Design review of a minibinder against a bacterial response regulator

The starting design was an 88-residue minibinder with two helices and a four-stranded sheet. It sat with that sheet against its target, a bacterial response regulator, covering a helical surface and a neighbouring loop.

Target sequence: MSRILVVDDNVLNLQLACITLEMAGHETLGASDGRKAIEVAESEPLDLILMDLRMPVMDGKHAMKHIKANERTRHIPVVALTASAMKGERELLLASGFDGYIDKPIDVNSFAHTIAEFLPKG

Starting design: MNEEERGLKLLDKNFGDKVSQEDKEKIAKKIGEFMKRRPSNEIDTLYFSDGASFEIAYKGDRVAFIVITPDNEQLVAIRTYKQFYAIQ

Folding the sequences together gives this model.
Amino acid sequence: MSRILVVDDNVLNLQLACITLEMAGHETLGASDGRKAIEVAESEPLDLILMDLRMPVMDGKHAMKHIKANERTRHIPVVALTASAMKGERELLLASGFDGYIDKPIDVNSFAHTIAEFLPKG
Amino acid sequence: MNEEERGLKLLDKNFGDKVSQEDKEKIAKKIGEFMKRRPSNEIDTLYFSDGASFEIAYKGDRVAFIVITPDNEQLVAIRTYKQFYAIQ
Repeated sequence: MSRILVVDDNVLNLQLACITLEMAGHETLGASDGRKAIEVAESEPLDLILMDLRMPVMDGKHAMKHIKANERTRHIPVVALTASAMKGERELLLASGFDGYIDKPIDVNSFAHTIAEFLPKG
Repeated sequence: MNEEERGLKLLDKNFGDKVSQEDKEKIAKKIGEFMKRRPSNEIDTLYFSDGASFEIAYKGDRVAFIVITPDNEQLVAIRTYKQFYAIQ
């Protein structure tokens, strides 16, 4: 069982992702922007961050970079949630520091399986 | 109002014309059957011949209603148990 932060400014996307992961036995936390995501990562033990890229206040790339720059949080995998990623865009996401990416919209039947590859192995 | 009728109202309000009336009626029937069982940590799926699908997922007191349209658009509505039964 893992603790997963889901970051998305769209309430329905956030709730759907959390419900789906909780059905798989994970604990979830939510954040509606990148600044809140950083605050949660700095105050809570997390095994994975699922980070939407386009958000008001602070976007996902800026939040990921802050998390990776902080010695206390840089160990947490940060996986991008992206609505549309062309071949070159996926490579740029990984080069910028993301540990992976998942296409939106999420598929409730496969989402928990998809994120399993990014979770720490016991 | 029964669970099927509440389901149909939810589909009309949240998904409008993006779901055909024929599909809404089948989906509403599935919603009614699912909600009457008072599921816990359960998901069910209905597939249509045109490639569309409907999924219903229940965890704790929350239920998600998901339609994937034939052109791969995801439509989502989420309600608590109380909110679903408050539909008028």

On the helical side, the binder's Ile78 lay against target Leu12, Gln15, Leu16 and Ile19, and its Ile66 against target Leu16. Binder Lys59 rested on target Glu22 and Met23, while binder Arg62 leaned on Ile19 and formed a salt bridge with Glu22. Binder Ile43 spanned target Met23 and Val108. At the loop, binder Gln74 met target Pro105 and Ile106, and binder Glu55 met target Val108 and Asn109.

All structures were computed rather than measured, as was every judgement that a swap strengthened, weakened or preserved binding. Each step altered the best design so far and was compared with it.

1. Asparagine 14 to tyrosine and arginine 62 to lysine were assessed together, and the predicted verdict was a loss. Asn14, in the binder's first helix, had made no lasting contact, whereas Arg62, on strand 3, had paired with target Glu22. The variant could not be placed reliably on the target. Lysine keeps the charge but is shorter and may have paired less well, though neither swap was tested separately.

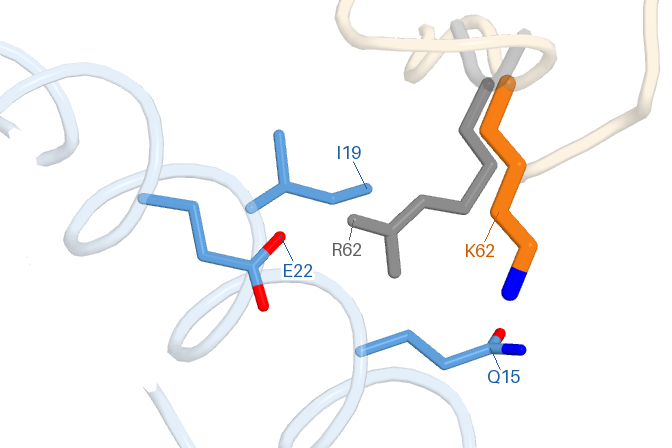
Arginine 62 to lysine, with the old side chain in gray, the new one in orange, and target Gln15, Ile19 and Glu22 in blue. Throughout, dashed lines are the polar contacts of just the one model drawn; the discussion ignores those that don't recur across predictions.

2. For asparagine 41 to threonine, computed affinity declined steeply from the best design so far. Asn41, on strand 1, had only grazed target Met23, and the variant had no dependable bound arrangement. So light a contact did not explain so large a loss.

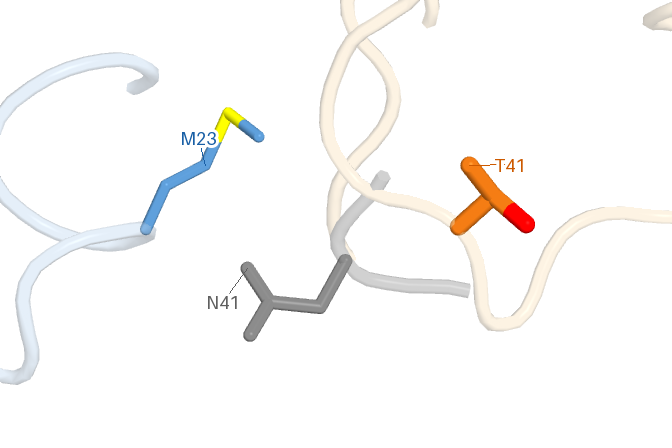
Asparagine 41 to threonine near target Met23, with the variant laid onto the earlier design's pose.

3. Taken alone, lysine 59 to arginine was expected to leave the design far less tightly bound. Lys59, on strand 2, had lain against target Glu22 and Met23, and the variant's placement was uncertain. Since the charge was unchanged, arginine's broader end may have fitted the space poorly.

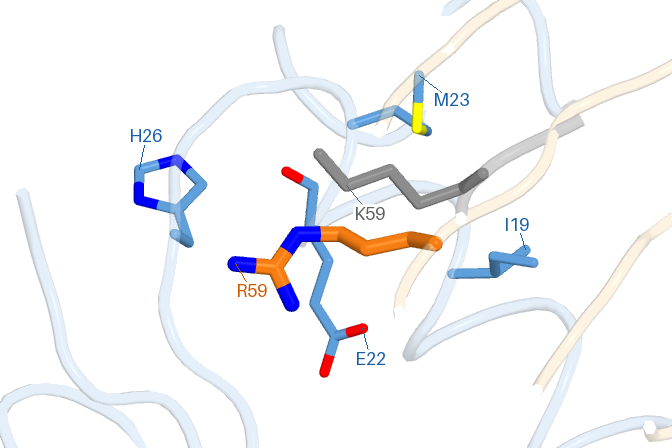
Lysine 59 to arginine, with target Ile19, Glu22, Met23 and His26.

4. Valine 76 to isoleucine was predicted to enhance affinity and was carried forward. On strand 4, valine had only just reached target Leu12 and Leu16, while isoleucine settled against both. The extra carbon probably filled a gap over this hydrophobic patch, while keeping the branching near the backbone that suits a strand.

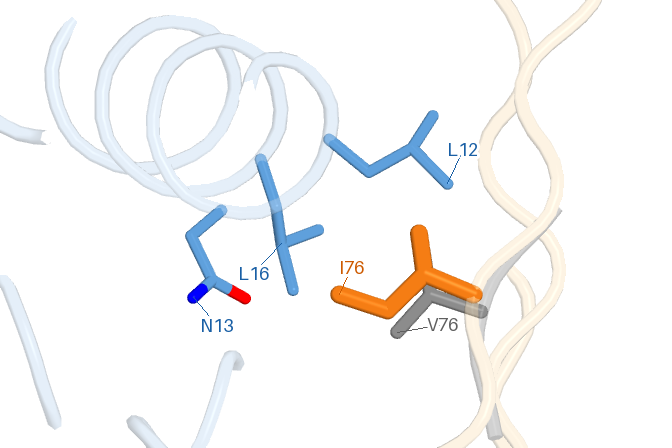
Valine 76 to isoleucine, with target Leu12, Asn13 and Leu16.

5. Built into the best design so far, glutamate 33 to lysine roughly preserved modelled binding. The position lay in the binder's second helix, and neither side chain held a contact with the target, which probably explained why reversing the charge mattered so little. The swap was not kept.

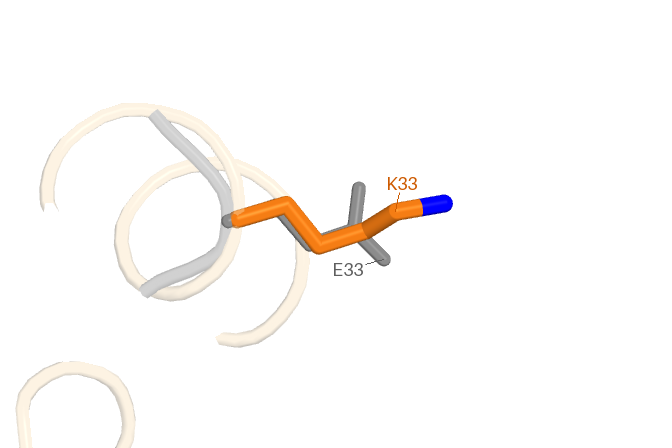
Glutamate 33 to lysine, with no target residue close enough to be drawn.

6. Asparagine 41 to phenylalanine came with glutamate 55 to tyrosine, and the computed verdict was a large loss. In the best design so far, Asn41 rested on target Met23, while Glu55, on strand 2, lay on target Val108 and hydrogen-bonded to Asn109. No trustworthy complex emerged with the two aromatic rings, and either could have been responsible.

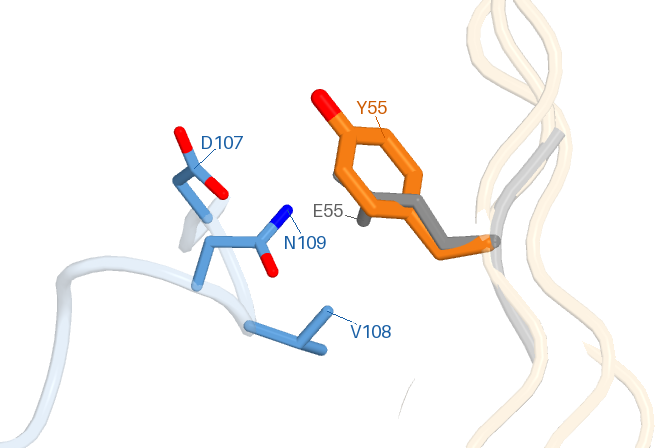
Glutamate 55 to tyrosine, overlaid on the earlier design's pose, with target Asp107, Val108 and Asn109.

7. With glutamate 55 to aspartate and glutamine 74 to isoleucine, predicted affinity fell far below the best design so far. Gln74, on strand 4, had covered target Pro105 and hydrogen-bonded to the backbone of Ile106, a bond that an isoleucine side chain cannot make. Aspartate shortened position 55 but retained the negative charge that had sat near target Asp107. Either could have hurt, and the new contacts could not be established.

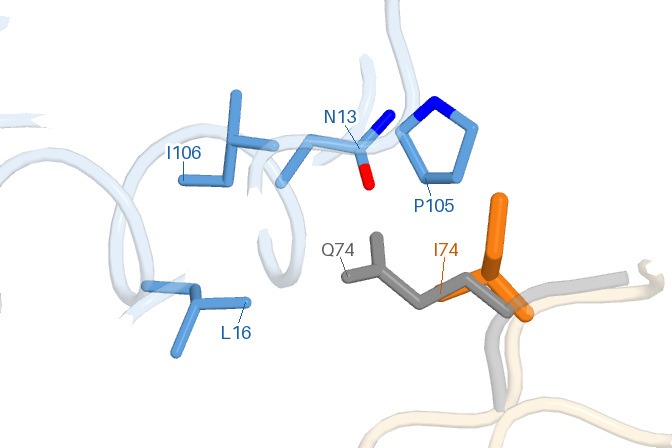
Glutamine 74 to isoleucine, overlaid on the earlier design's pose, with target Asn13, Leu16, Pro105 and Ile106.

8. On its own, alanine 57 to glutamine was expected to make binding much weaker. Ala57, on strand 2, had brushed target Met23, and the variant found no convincing position on the target. A longer, polar side chain was plausibly hard to accommodate against this nonpolar surface.

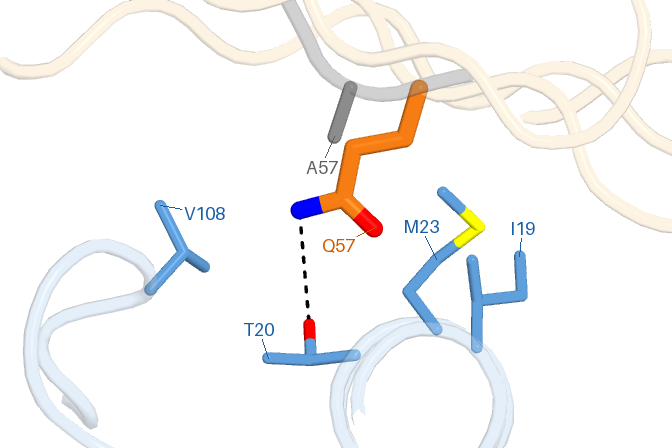
Alanine 57 to glutamine, with target Ile19, Thr20, Met23 and Val108.

9. Tyrosine 58 to alanine was computed to be strongly affinity-enhancing and joined Ile76 in the best design so far. This strand 2 position made only glancing contact with target Met23 both before and after, so the contacts did not account for the gain. Side chains alternate faces along a strand, and removing a ring that pointed away from the target may have changed how the sheet settled.

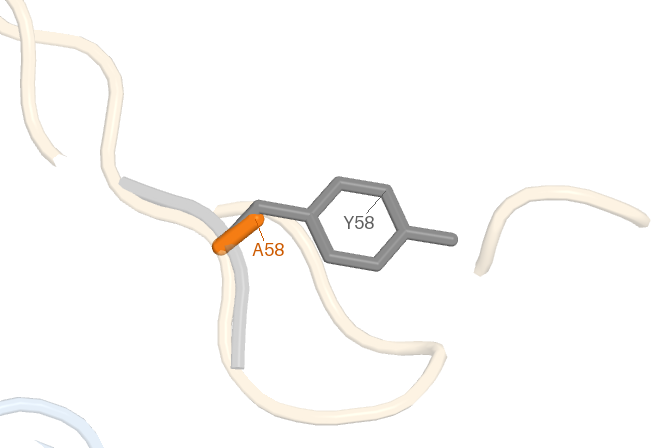
Tyrosine 58 to alanine, with no target residue near enough to be drawn.

10. Introduced into the best design so far, isoleucine 66 to leucine greatly loosened predicted binding. Both side chains, on strand 3, lay against target Leu16, and binder Ile76 even gained a contact with target Asn13, so no lost contact explained the result. Leucine branches farther from the backbone, a shape that may have suited the strand or the local fit less well.

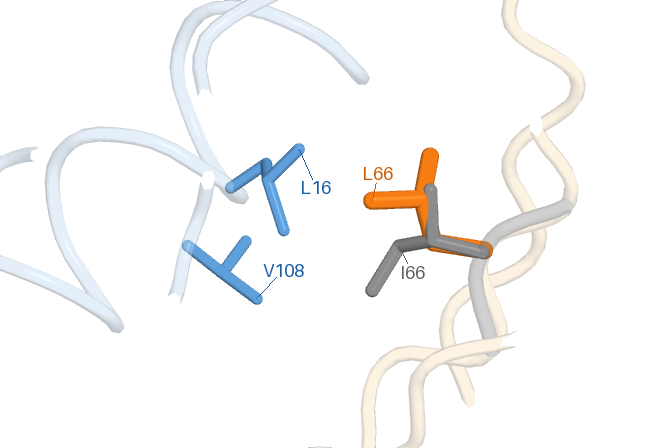
Isoleucine 66 to leucine, with target Leu16 and Val108.

11. Tyrosine 47 to glutamate was paired with glutamate 55 to valine, and the modelled verdict was a heavy loss. Tyr47, on strand 1, had skimmed target Asn109, to which binder Glu55 was hydrogen-bonded. The variant's bound position was unresolved. Valine could not supply that bond, and the new glutamate may have brought negative charge back toward target Asp107, but the two effects were not separated.

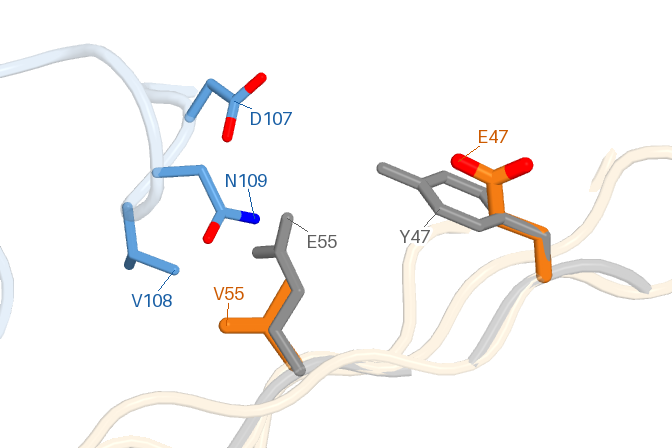
Glutamate 55 to valine and tyrosine 47 to glutamate, overlaid on the earlier design's pose, with target Asp107, Val108 and Asn109.

12. For asparagine 41 to phenylalanine, this time alone, computed affinity dropped sharply. The ring pressed against target Met23, which asparagine had hardly reached, so more contact did not mean a better design. Given that threonine also fared badly, asparagine may have supported a local backbone shape that neither replacement favored.

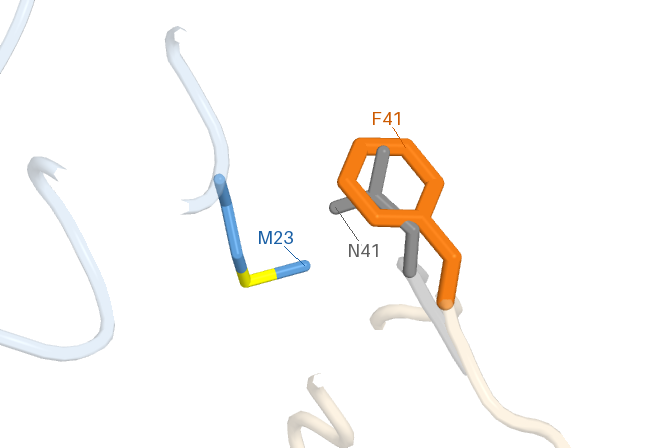
Asparagine 41 to phenylalanine, with target Met23.

13. By itself, isoleucine 66 to tyrosine was expected to give a far weaker hold on the target. Isoleucine had sat against target Leu16, whereas the tyrosine variant could not be positioned with confidence. A large ring with a polar tip was probably too much for that hydrophobic space.

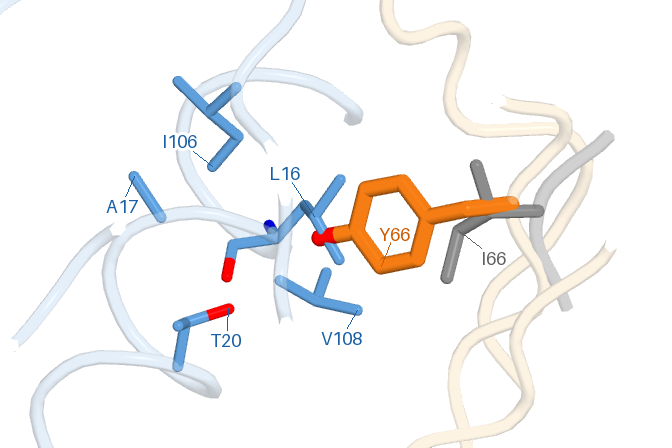
Isoleucine 66 to tyrosine, overlaid on the earlier design's pose, with target Leu16, Ala17, Thr20, Ile106 and Val108.

14. Threonine 45 to lysine with glutamate 55 to tyrosine was predicted to be roughly affinity-preserving and was not kept. On strand 1, Thr45's hydrogen bond to target Asn109 gave way to a faint touch from lysine, and binder Ile43 lost its contact with target Met23. Tyr55, however, lay on target Val108 and Asn109, kept a hydrogen bond to the latter and removed the like charge near Asp107. Gains and losses may have cancelled.

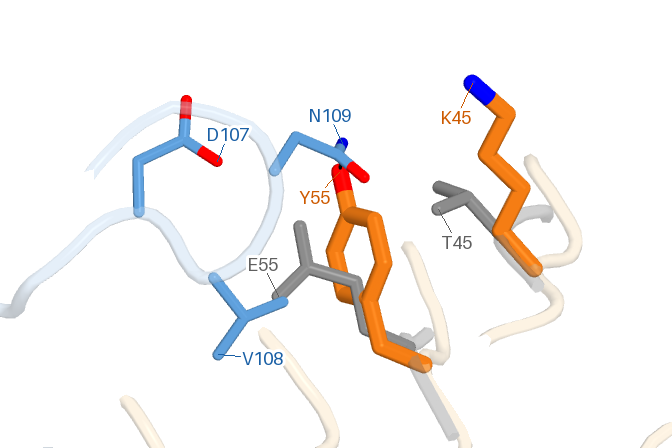
Glutamate 55 to tyrosine and threonine 45 to lysine, with target Asp107, Val108 and Asn109.

15. Engineered into the best design so far, asparagine 41 to tryptophan and isoleucine 43 to valine loosened modelled binding severely. On strand 1, Asn41 had been at the fringe of target Met23, and Ile43 had bridged Met23 and Val108. No reliable complex was obtained. Earlier losses at position 41 cast suspicion on tryptophan, although the shorter valine could also have weakened the bridge.

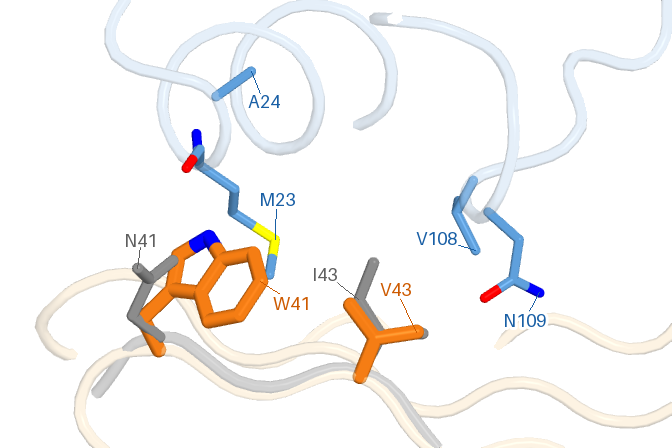
Isoleucine 43 to valine and asparagine 41 to tryptophan, overlaid on the earlier design's pose, with target Met23, Ala24, Val108 and Asn109.

16. For isoleucine 66 to threonine, the predicted verdict was a large loss. Isoleucine had offered target Leu16 a wholly nonpolar surface, and the variant's contacts were too uncertain to describe. Threonine branches at the same carbon but is smaller and carries a hydroxyl, which was probably costly to bury beside a leucine.

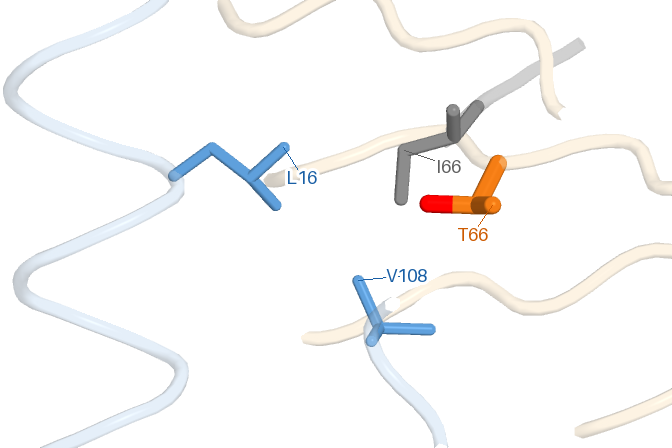
Isoleucine 66 to threonine, with target Leu16 and Val108.

17. With glutamate 55 to serine and isoleucine 66 to valine, computed affinity improved on the best design so far, and both swaps were kept. Ser55 only brushed target Val108 and Asn109, giving up a hydrogen bond but also the negative charge near Asp107. Val66 stayed against target Leu16. Elsewhere, binder Ile43 gained contact with target Asn109, and binder Ala57 with target Met23. Smaller side chains and less repulsion may have let the sheet sit closer, though neither swap could be credited alone.

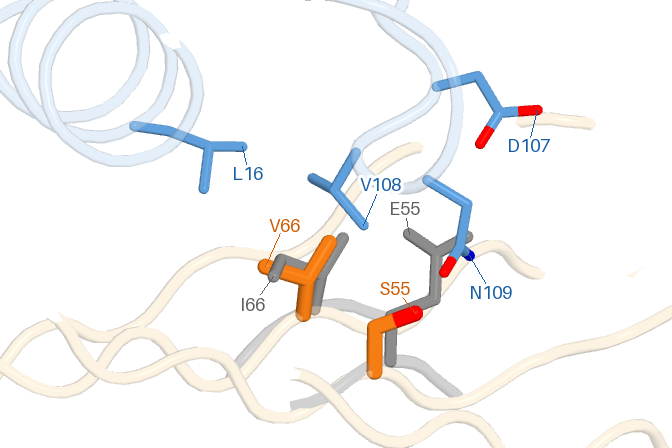
Glutamate 55 to serine and isoleucine 66 to valine, with target Leu16, Asp107, Val108 and Asn109.

18. Taken together, isoleucine 43 to methionine and tyrosine 47 to phenylalanine were expected to weaken binding. Met43 met target Met23, Val108 and Asn109 just as isoleucine had, while Phe47 lost tyrosine's light touch on Asn109. Methionine's flexibility or the missing hydroxyl might have mattered, but the contacts changed too little to say.

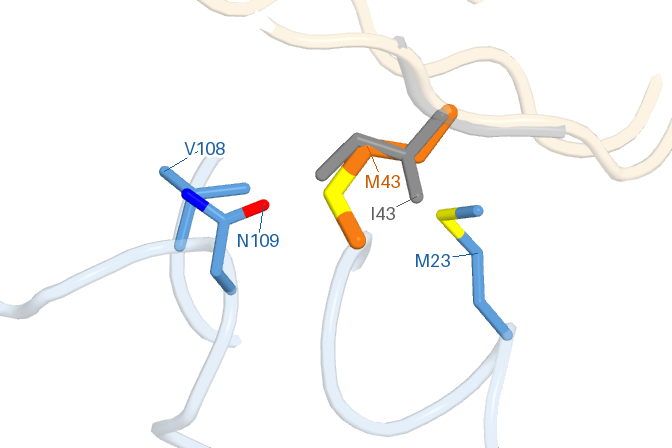
Isoleucine 43 to methionine, with target Met23, Val108 and Asn109.

The best design overall came from step 17. It combined valine 76 to isoleucine, tyrosine 58 to alanine, glutamate 55 to serine and isoleucine 66 to valine. Its predicted binding was far better than that of the starting design, and its interface was modelled with confidence.

Final design: MNEEERGLKLLDKNFGDKVSQEDKEKIAKKIGEFMKRRPSNEIDTLYFSDGASFSIAAKGDRVAFVVITPDNEQLIAIRTYKQFYAIQ

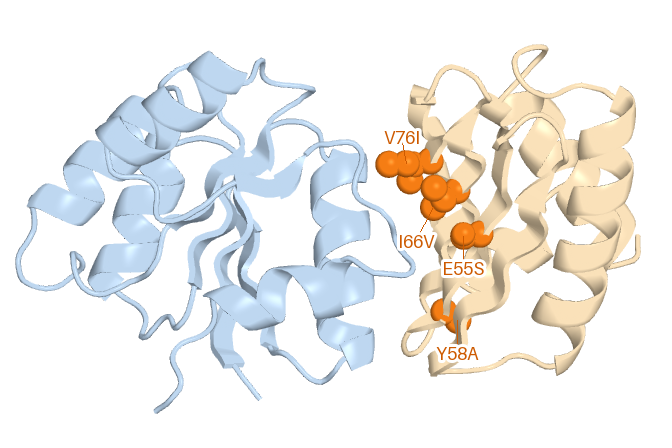
The whole final complex, with the target in pale blue, the binder in pale orange and the side chains that differ from the start as orange spheres.

Against this target, the predictions favored a sheet bearing compact hydrophobic side chains. Binder Ile76, Ile78 and Val66 covered the patch formed by target Leu12, Gln15, Leu16 and Ile19. Position 66 did best when nonpolar and branched next to the backbone, as isoleucine and valine are. Binder Ile43 and the small Ala57 covered target Met23, with Ile43 also reaching Val108 and Asn109. Alanine was much preferred to tyrosine at position 58, despite making little contact.

Around that core, the favored design held Lys59 and Arg62 against target Glu22, with hydrogen bonds from binder Thr45 to target Asn109 and from binder Gln74 to the backbone of target Ile106. Binder Ile68, Asn72 and Gln74 gathered on target Pro105. A small, uncharged residue appeared to suit position 55, near target Asp107, though that evidence came from a paired swap.

The predictions argued against replacing the binder's Asn41, against glutamine at 57 or arginine at 59, and against leucine, tyrosine or threonine at 66. At several of these positions even a conservative swap was costly, so shape seemed to count as much as charge or hydrophobicity.